User: My target is a site-specific recombinase from Actinomycetes: MTAPRRRKPVAPANTVVAYLRVSTDEQAVSGLGIEAQRETIAQYAVRKGLTVIGEHVDAGISAKSLTGRPGALAALEAVRTGQAAGLLVAKMDRLSRSVHDGAGLMDEARHAGWALHFADLDIDTSTPAGEMAANVIISASQYERRLISQRTRDALAAKRARGDRLGRPSKTPPEVTRRIVADRAAGMSMRVIAETLTAEGVPTVRGAAVWSISTVQSVLKSQDAARLAPTGAASA

The starting binder is a nanobody: QLQLVESGGGLVQAGGSMRLSCAASRNVIDYVMGWHRQAPGKQRELVAKIYKRYTYYADSVKGRFTISRDNTKNTVYLQMNSLKVEDTAVYYCAASRFFTDPEYWGQGTQVTVSS

A model of the two together, with the target as the first chain:
């Protein structure tokens, strides 16, 4: 049986937590750094009469960091537990890496009763206009996912028509390996991992458009993944 | 440590005007500055905020009150026009770094609007 909506007291409607993220490369580029995001968030919060009660930041970290996205997790926890009424980011791509994931968070906010704000788009999911925008974005994310799959298939077909050998052995890029290991440690099934990578158009090492469960399993059994995985994390 | 001192309050007849000042002890260019008020028996409420060129006003004061700042004097102003009896309250200056909850509060200045 699913419990009713959150049991904790609801925070005042104008309270939000801010989430900020930069990659190492973005820190080097003016206008993409943390200060630019703070400026955008401050302008939006003043204009909308919002009180920001917390700031959560994920700065770019080189390989070997033990922290994934603790800022994002903390910000989401605040709204999911009722400590804040909303979550505010400067741009959608600061919170999620894809339109699909962002649409999922918008849908969660709508159903759970907390507000998601994207300052650059002037979107507030708690308003009727924001609900309409969320519905449009959710529909567009489904359409874009289909287009990405088609483009990947077309690109691989073009390579095969030229006679390129897409299956030559090579190592999975470390960032892909890290992602698969992290997703598995977070409890995602190998099928969901494979479907997600396929939907996002991430090519396999051999250049195939479709990730299979066995391909994900092969990456998880690799020497590189073994160095990343905590002891006991490899359950099905 | 930031100190805020309000001034300019007092008694005014309904329909009249009054200007409040909030002097800050240091540069506040990077602060969100605001005015809040608390009427007798009521909770403190936001009146207006300013951050750089951006402003916000509560619906109850929009069109009548104007927040402004003079960064050379580290001072924030609240110009209150067309005052009503229901504007009677203690008015507090507040400051926060960028967008957090107000971290600093003044002592307050009484504004009384007589009918």
């Amino acid at each position: 049986m699913t419990a009713p909506r959150r049991r904790k007291p609801v925070a005042p409607a104008n309270t939000v937590v801010a989430y900020l993220r930069v990659s190492t490369d973005e820190q080097a580029v003016s206008g993409l750094g943390i200060e630019a995001q703070r400026e955008t968030i401050a302008q939006y919060a003043v204009r909308k009469g919002l009180t920001v009660i917390g700031e959560h930041v994920d700065a770019g970290i080189s390989a070997k960091s033990l922290t994934g996205r603790p800022g994002a997790l903390a910000a989401l926890e605040a709204v999911r537990t009722g400590q804040a009424a909303g979550l505010l980011v400067a741009k959608m791509d600061r919170l999620s890496r894809s339109v699909h994931d962002g649409a999922g968070l918008m849908d969660e906010a709508r159903h759970a009763g907390w507000a998601l704000h994207f300052a650059d788009l002037d979107i507030d999911t708690s308003t009727p206009a924001g609900e309409m925008a969320a519905n449009v974005i959710i529909s567009a994310s489904q359409y874009e996912r289909r287009l990405i799959s088609q483009r990947t298939r077309d690109a691989l077909a073009a390579k095969r028509a030229r006679g390129d050998r897409l299956g030559r052995p090579s190592k999975t890029p470390p960032e892909v390996t890290r992602r698969i290991v992290a997703d598995r440690a977070a409890g995602m099934s190998m099928r969901v991992i494979a479907e997600t990578l396929t939907a996002e158009g991430v090519p396999t090492v051999r250049g195939a458009a479709v990730w299979s469960i066995s391909t994900v399993q092969s990456v998880l059994k690799s020497q590189d993944a073994a160095r990343l995985a905590p002891t006991g994390a490899a359950s099905a | 440590q930031l100190q805020l001192v309000e001034s300019g309050g007092g008694l005014v007849q309904a329909g009249g005007s009054m200007r409040l000042s909030c002097a800050a002890s240091r540069n506040v260019i990077d602060y969100v500055m605001g005015w809040h008020r608390q009427a007798p028996g009521k909770q403190r409420e936001l009146v207006a905020k300013i951050y750089k060129r951006y402003t916000y006003y509560a619906d109850s004061v929009k069109g009548r009150f104007t927040i402004s700042r003079d960064n050379t004097k580290n001072t924030v102003y609240l110009q209150m026009n067309s005052l009503k009896v229901e504007d009677t309250a203690v008015y507090y200056c507040a400051a926060s770094r960028f967008f957090t909850d107000p971290e600093y509060w003044g002592q307050g200045t009484q504004v009384t609007v007589s009918s």

How does it sit?

Advisor: All structures and outcomes here are predictions, so experiments might show otherwise. Numbering is sequential along each chain.

In the binder's CDR2, Tyr51 lies along a target helix, hydrogen-bonding to its Glu39. Lys52 forms a salt bridge with that glutamate, while Tyr54 hydrogen-bonds to target Gln43 and Lys49 to the target's Leu50 backbone. In CDR3, Phe98 meets the helix and Phe99 sits between it and neighbouring strands.

User: Explain what Thr100Ser+Asp101Pro does to binding.

Advisor: Both original residues graze the target loop around Val52. The mutant is predicted to enhance binding and becomes the baseline. Ser100 has no lasting contact, Pro101 brushes that valine, and Tyr54 gains target Val46. These small changes don't clearly explain the gain.

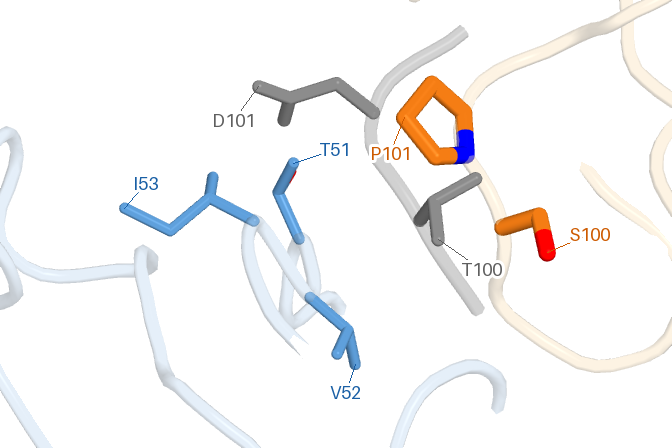
Thr100Ser+Asp101Pro, with old side chains gray, new ones orange, and target Thr51, Val52 and Ile53 blue. Only one of the repeated predictions is pictured each time, with dashes for its possible hydrogen bonds; only those that persist from model to model count as bonds in the text.

User: Is Tyr51Val+Phe98Asn worse at binding than the baseline?

Advisor: Both rings rest against target Glu39 and Ala42. Yes, it is predicted to be far worse, with no reliable placement. Losing aromatic cover over the helix may be why.

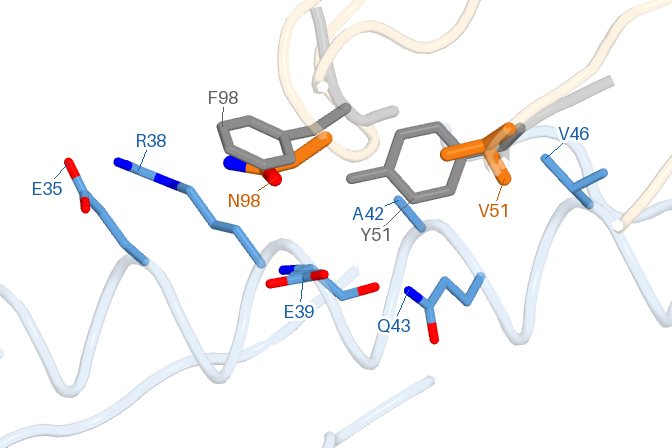
Tyr51Val+Phe98Asn beside target Arg38, Glu39, Ala42 and Val46.

User: Is Tyr51Leu+Tyr54Trp bad news for binding?

Advisor: Both tyrosines contact target Gln43 and Val46. Yes, the prediction is very bad news, and no convincing complex emerges. Leucine may cover too little helix, or tryptophan may crowd it.

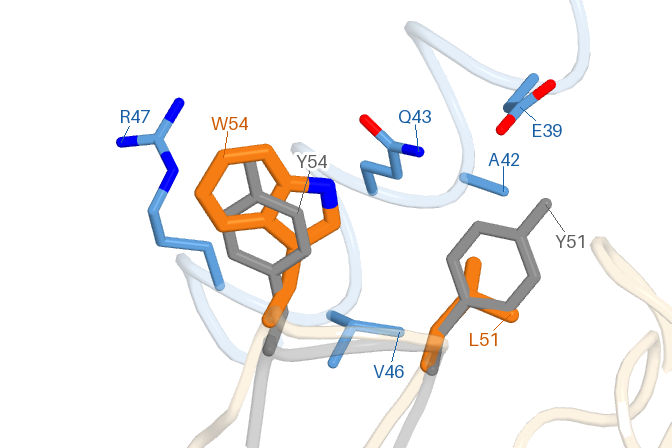
Tyr51Leu+Tyr54Trp beside target Glu39, Gln43, Val46 and Arg47.

User: Is binding preserved, improved or reduced following Phe99Ile+Pro101Gly?

Advisor: Phe99 nestles among target Ala18, Arg38, Ile41, Ala42, Val52 and Glu55, while Pro101 skims that valine. Predicted binding is reduced. Gly101 gains a backbone hydrogen bond with target Val52, but Ile99 and Phe98 both miss target Ala42. Isoleucine may fill the pocket less well, and glycine may loosen CDR3.

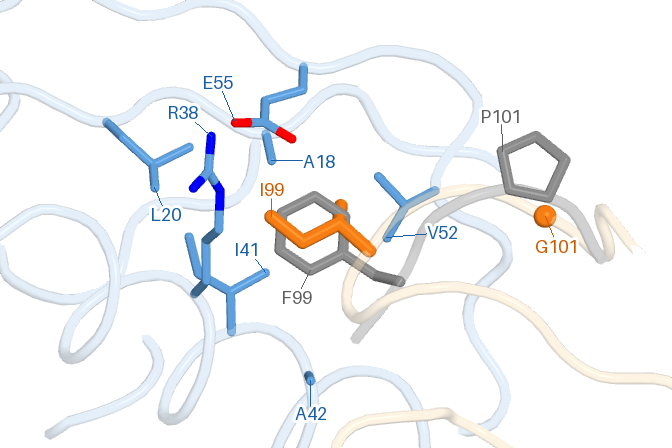
Phe99Ile+Pro101Gly with target Ala18, Ile41, Ala42 and Val52.

User: What would you anticipate from Lys49Gln+Phe99Ser?

Advisor: Lys49 bonds to the target's Leu50 backbone, and Phe99 fills that pocket. I expect a decline. Gln49 loses the bond, while Ser99 touches target Ile41 and hydrogen-bonds to target Glu55, probably poor compensation for a buried ring.

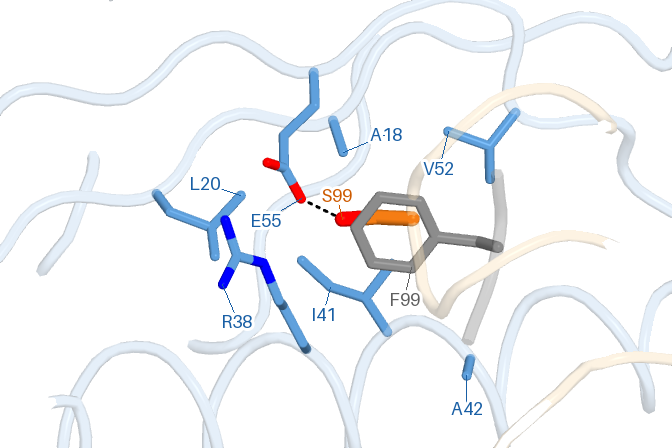
Phe99Ser with target Ala18, Ile41, Val52 and Glu55.

User: Is Tyr51Asp+Tyr56His predicted to improve on the baseline?

Advisor: Tyr51 covers the helix, and Tyr56 meets target Val46, Lys48 and Gly49. No, it is a large predicted step backward, without a dependable binding position. Aspartate may be repelled by target Glu39, though histidine could contribute too.

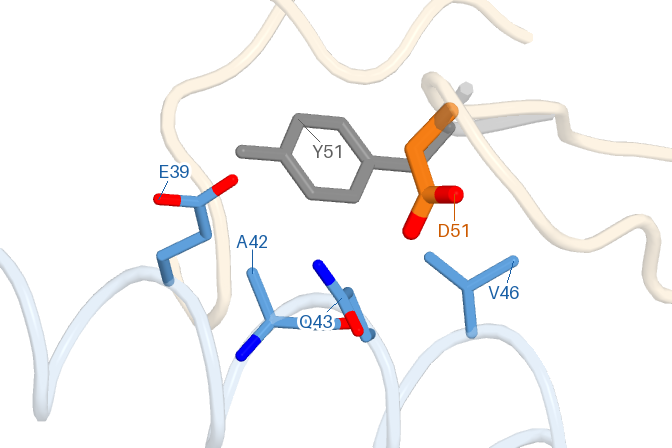
Tyr51Asp laid onto the baseline's pose, near target Glu39, Ala42, Gln43 and Val46.

User: Explain what Ser96Asn+Phe98Met does to binding.

Advisor: Ser96 has no stable partner, while Phe98 touches target Glu35, Arg38, Glu39 and Ala42. The pair enhances modelled binding and is carried forward. Met98 keeps the arginine and alanine, Asn96 stays unengaged, and Ser100 gains a backbone hydrogen bond with target Val52. Flexible methionine may help CDR3 settle, but neither replacement is tested alone.

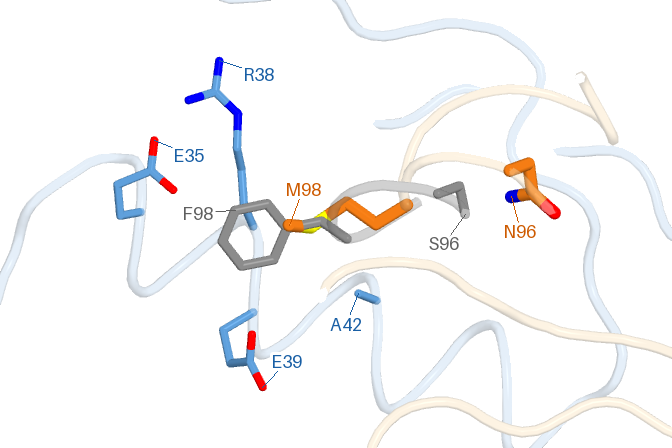
Ser96Asn+Phe98Met with target Glu35, Arg38, Glu39 and Ala42.

User: Is Tyr51Leu+Phe99Trp worse than the baseline?

Advisor: Tyr51 hydrogen-bonds to target Glu39, and Phe99 occupies the pocket by target Ile41. Yes, it is computed to be far worse, with no trustworthy arrangement. Tryptophan may be too large, but every mutant lacking Tyr51 so far fares this way, suggesting that ring matters.

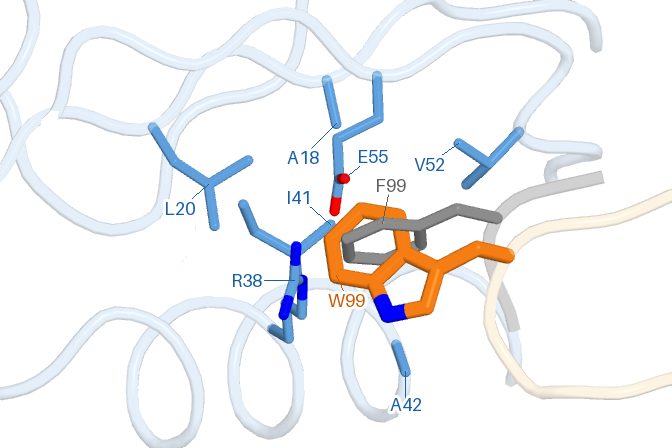
Phe99Trp with target Arg38, Ile41, Val52 and Glu55.

User: Is Thr55Ile+Pro102Glu bad news for binding?

Advisor: Thr55 grazes target Val46 and Arg47, and Pro102 grazes target Thr51. No, the prediction is good news, making this the baseline. Ile55 only brushes target Val46, and Glu102 has no regular partner. Tyr54 takes over Tyr51's bond to target Glu39, binder Leu46 reaches target Gly49, and Met98 reaches target Val52, so the benefit seems indirect.

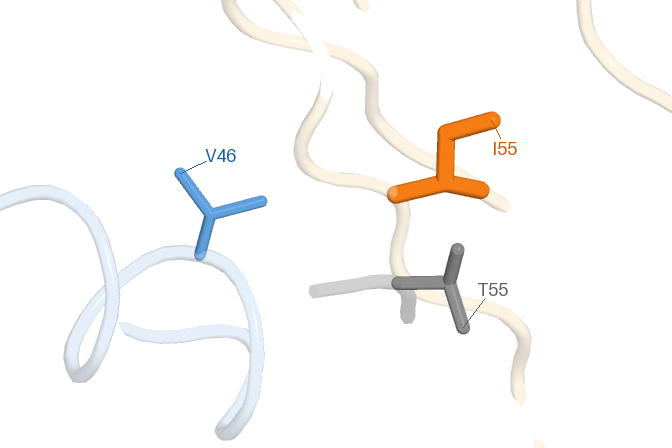
Thr55Ile beside target Val46.

User: Is binding preserved, improved or reduced following Arg97Lys+Met98Phe?

Advisor: Arg97 skims target Val52, while Met98 rests on target Ala42 and Val52. Predicted binding is greatly reduced. The binder shifts, Lys97 is unengaged, and Phe98 adds target Ala45 and Val46, but Phe99 loses target Ala18. The restored ring may no longer suit this arrangement.

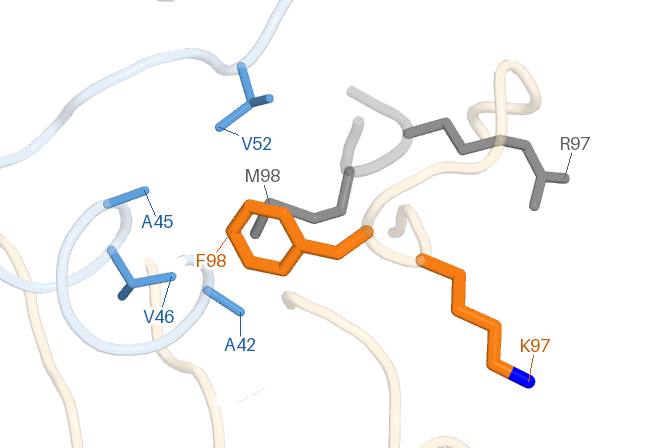
Arg97Lys+Met98Phe with target Ala42, Ala45, Val46 and Val52.

User: What would you anticipate from Asn96Thr+Ser100Lys?

Advisor: Asn96 now touches target Thr51, and Ser100 pairs backbones with target Val52. I expect a steep decline. Both contacts vanish as the binder shifts, suggesting that these positions help align CDR3 with the target loop.

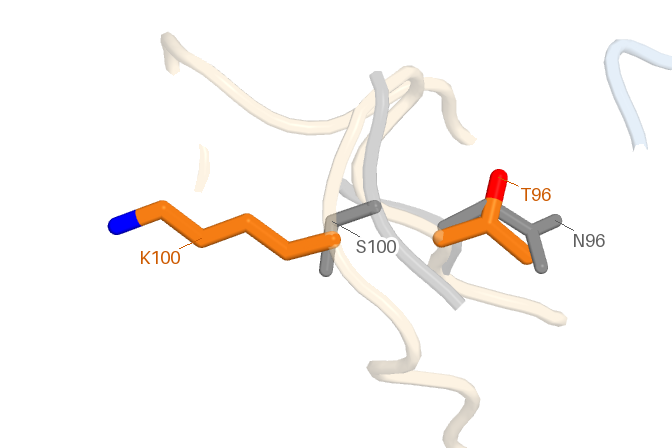
Asn96Thr+Ser100Lys, with the old binder laid onto the new pose and no target residue near enough to draw.

User: Is Ile55Leu+Arg97Lys predicted to be an improvement?

Advisor: The old residues lightly touch target Val46 and Val52, respectively. No, it is predicted to be roughly equal, so the baseline stays. Both light contacts persist, although Lys49 loses some packing. Arg97Lys appears tolerable, making Met98Phe the likelier cause of that pair's earlier decline.

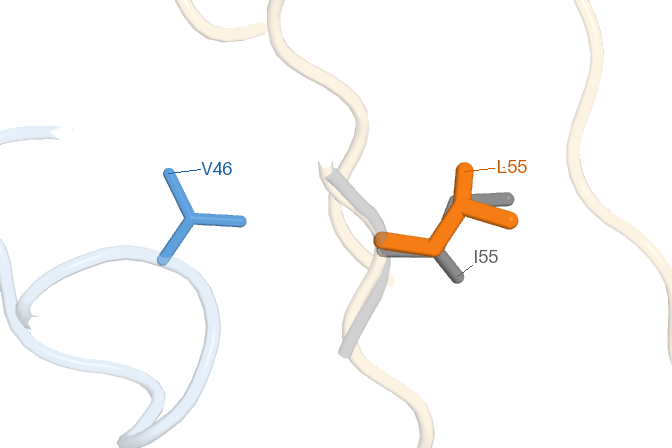
Ile55Leu beside target Val46.

User: Explain what Lys49Trp+Ile55Phe does to binding.

Advisor: Lys49 hydrogen-bonds to the target's Thr51 and Leu50 backbone, while Ile55 grazes target Val46. The mutant severely impairs predicted binding, leaving its placement uncertain. Tryptophan cannot mimic lysine's amino group, and either new ring may crowd the interface.

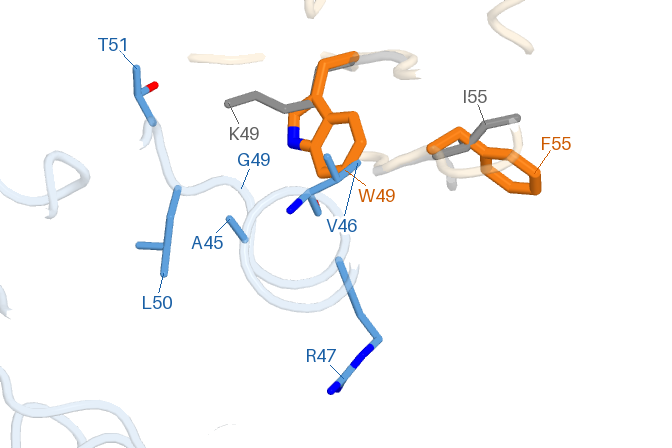
Lys49Trp+Ile55Phe laid onto the baseline's pose, near target Val46, Gly49, Leu50 and Thr51.

User: Is Lys49Leu+Tyr104Glu worse than the baseline?

Advisor: Lys49 makes those same bonds, while Tyr104 has no persistent target contact. Yes, modelled binding is worse. Leu49 still touches target Gly49 but loses the hydrogen bonds, a likely cause, although the unengaged Glu104 could act indirectly.

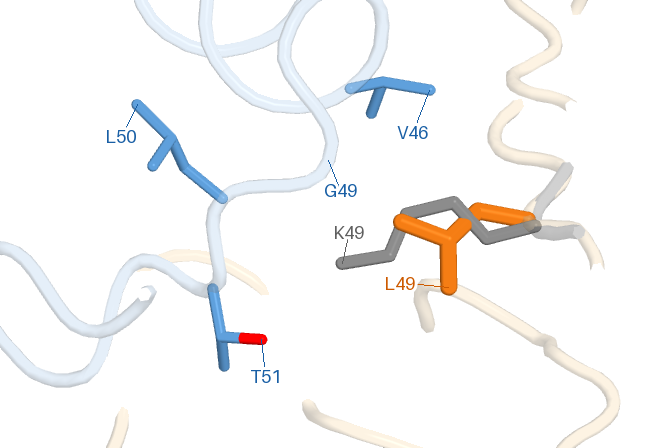
Lys49Leu with target Val46, Gly49, Leu50 and Thr51.

User: Which design is best overall?

Advisor: The one combining Thr55Ile+Ser96Asn+Phe98Met+Thr100Ser+Asp101Pro+Pro102Glu, predicted to be far better than the start, with a confidently modelled interface: QLQLVESGGGLVQAGGSMRLSCAASRNVIDYVMGWHRQAPGKQRELVAKIYKRYIYYADSVKGRFTISRDNTKNTVYLQMNSLKVEDTAVYYCAANRMFSPEEYWGQGTQVTVSS

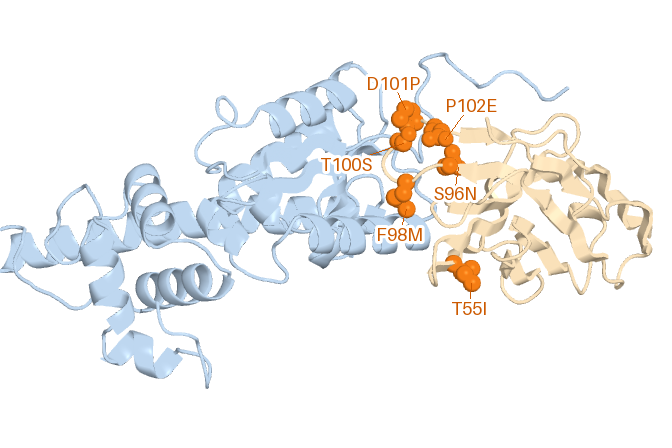
The final complex, with the target pale blue, the binder pale orange and changed side chains as orange spheres.

User: What does this target want from a binder?

Advisor: The predictions favor covering the helix at target Ala42 and Val46 while hydrogen-bonding to the following loop. On the binder, that means aromatic Tyr51 on the helix, Phe99 in the pocket, and Lys49 donating bonds to the loop. Positive Lys52 and the Tyr54 hydroxyl suit target Glu39. Flexible Met98, Asn96 and small Ser100 appear to seat CDR3 against target Thr51 and Val52.

They disfavor replacing Tyr51, shrinking or enlarging Phe99, trading Lys49 for an uncharged residue, or putting a ring back at 98 or lysine at 100. Because the replacements come in pairs, each single-position preference remains an inference.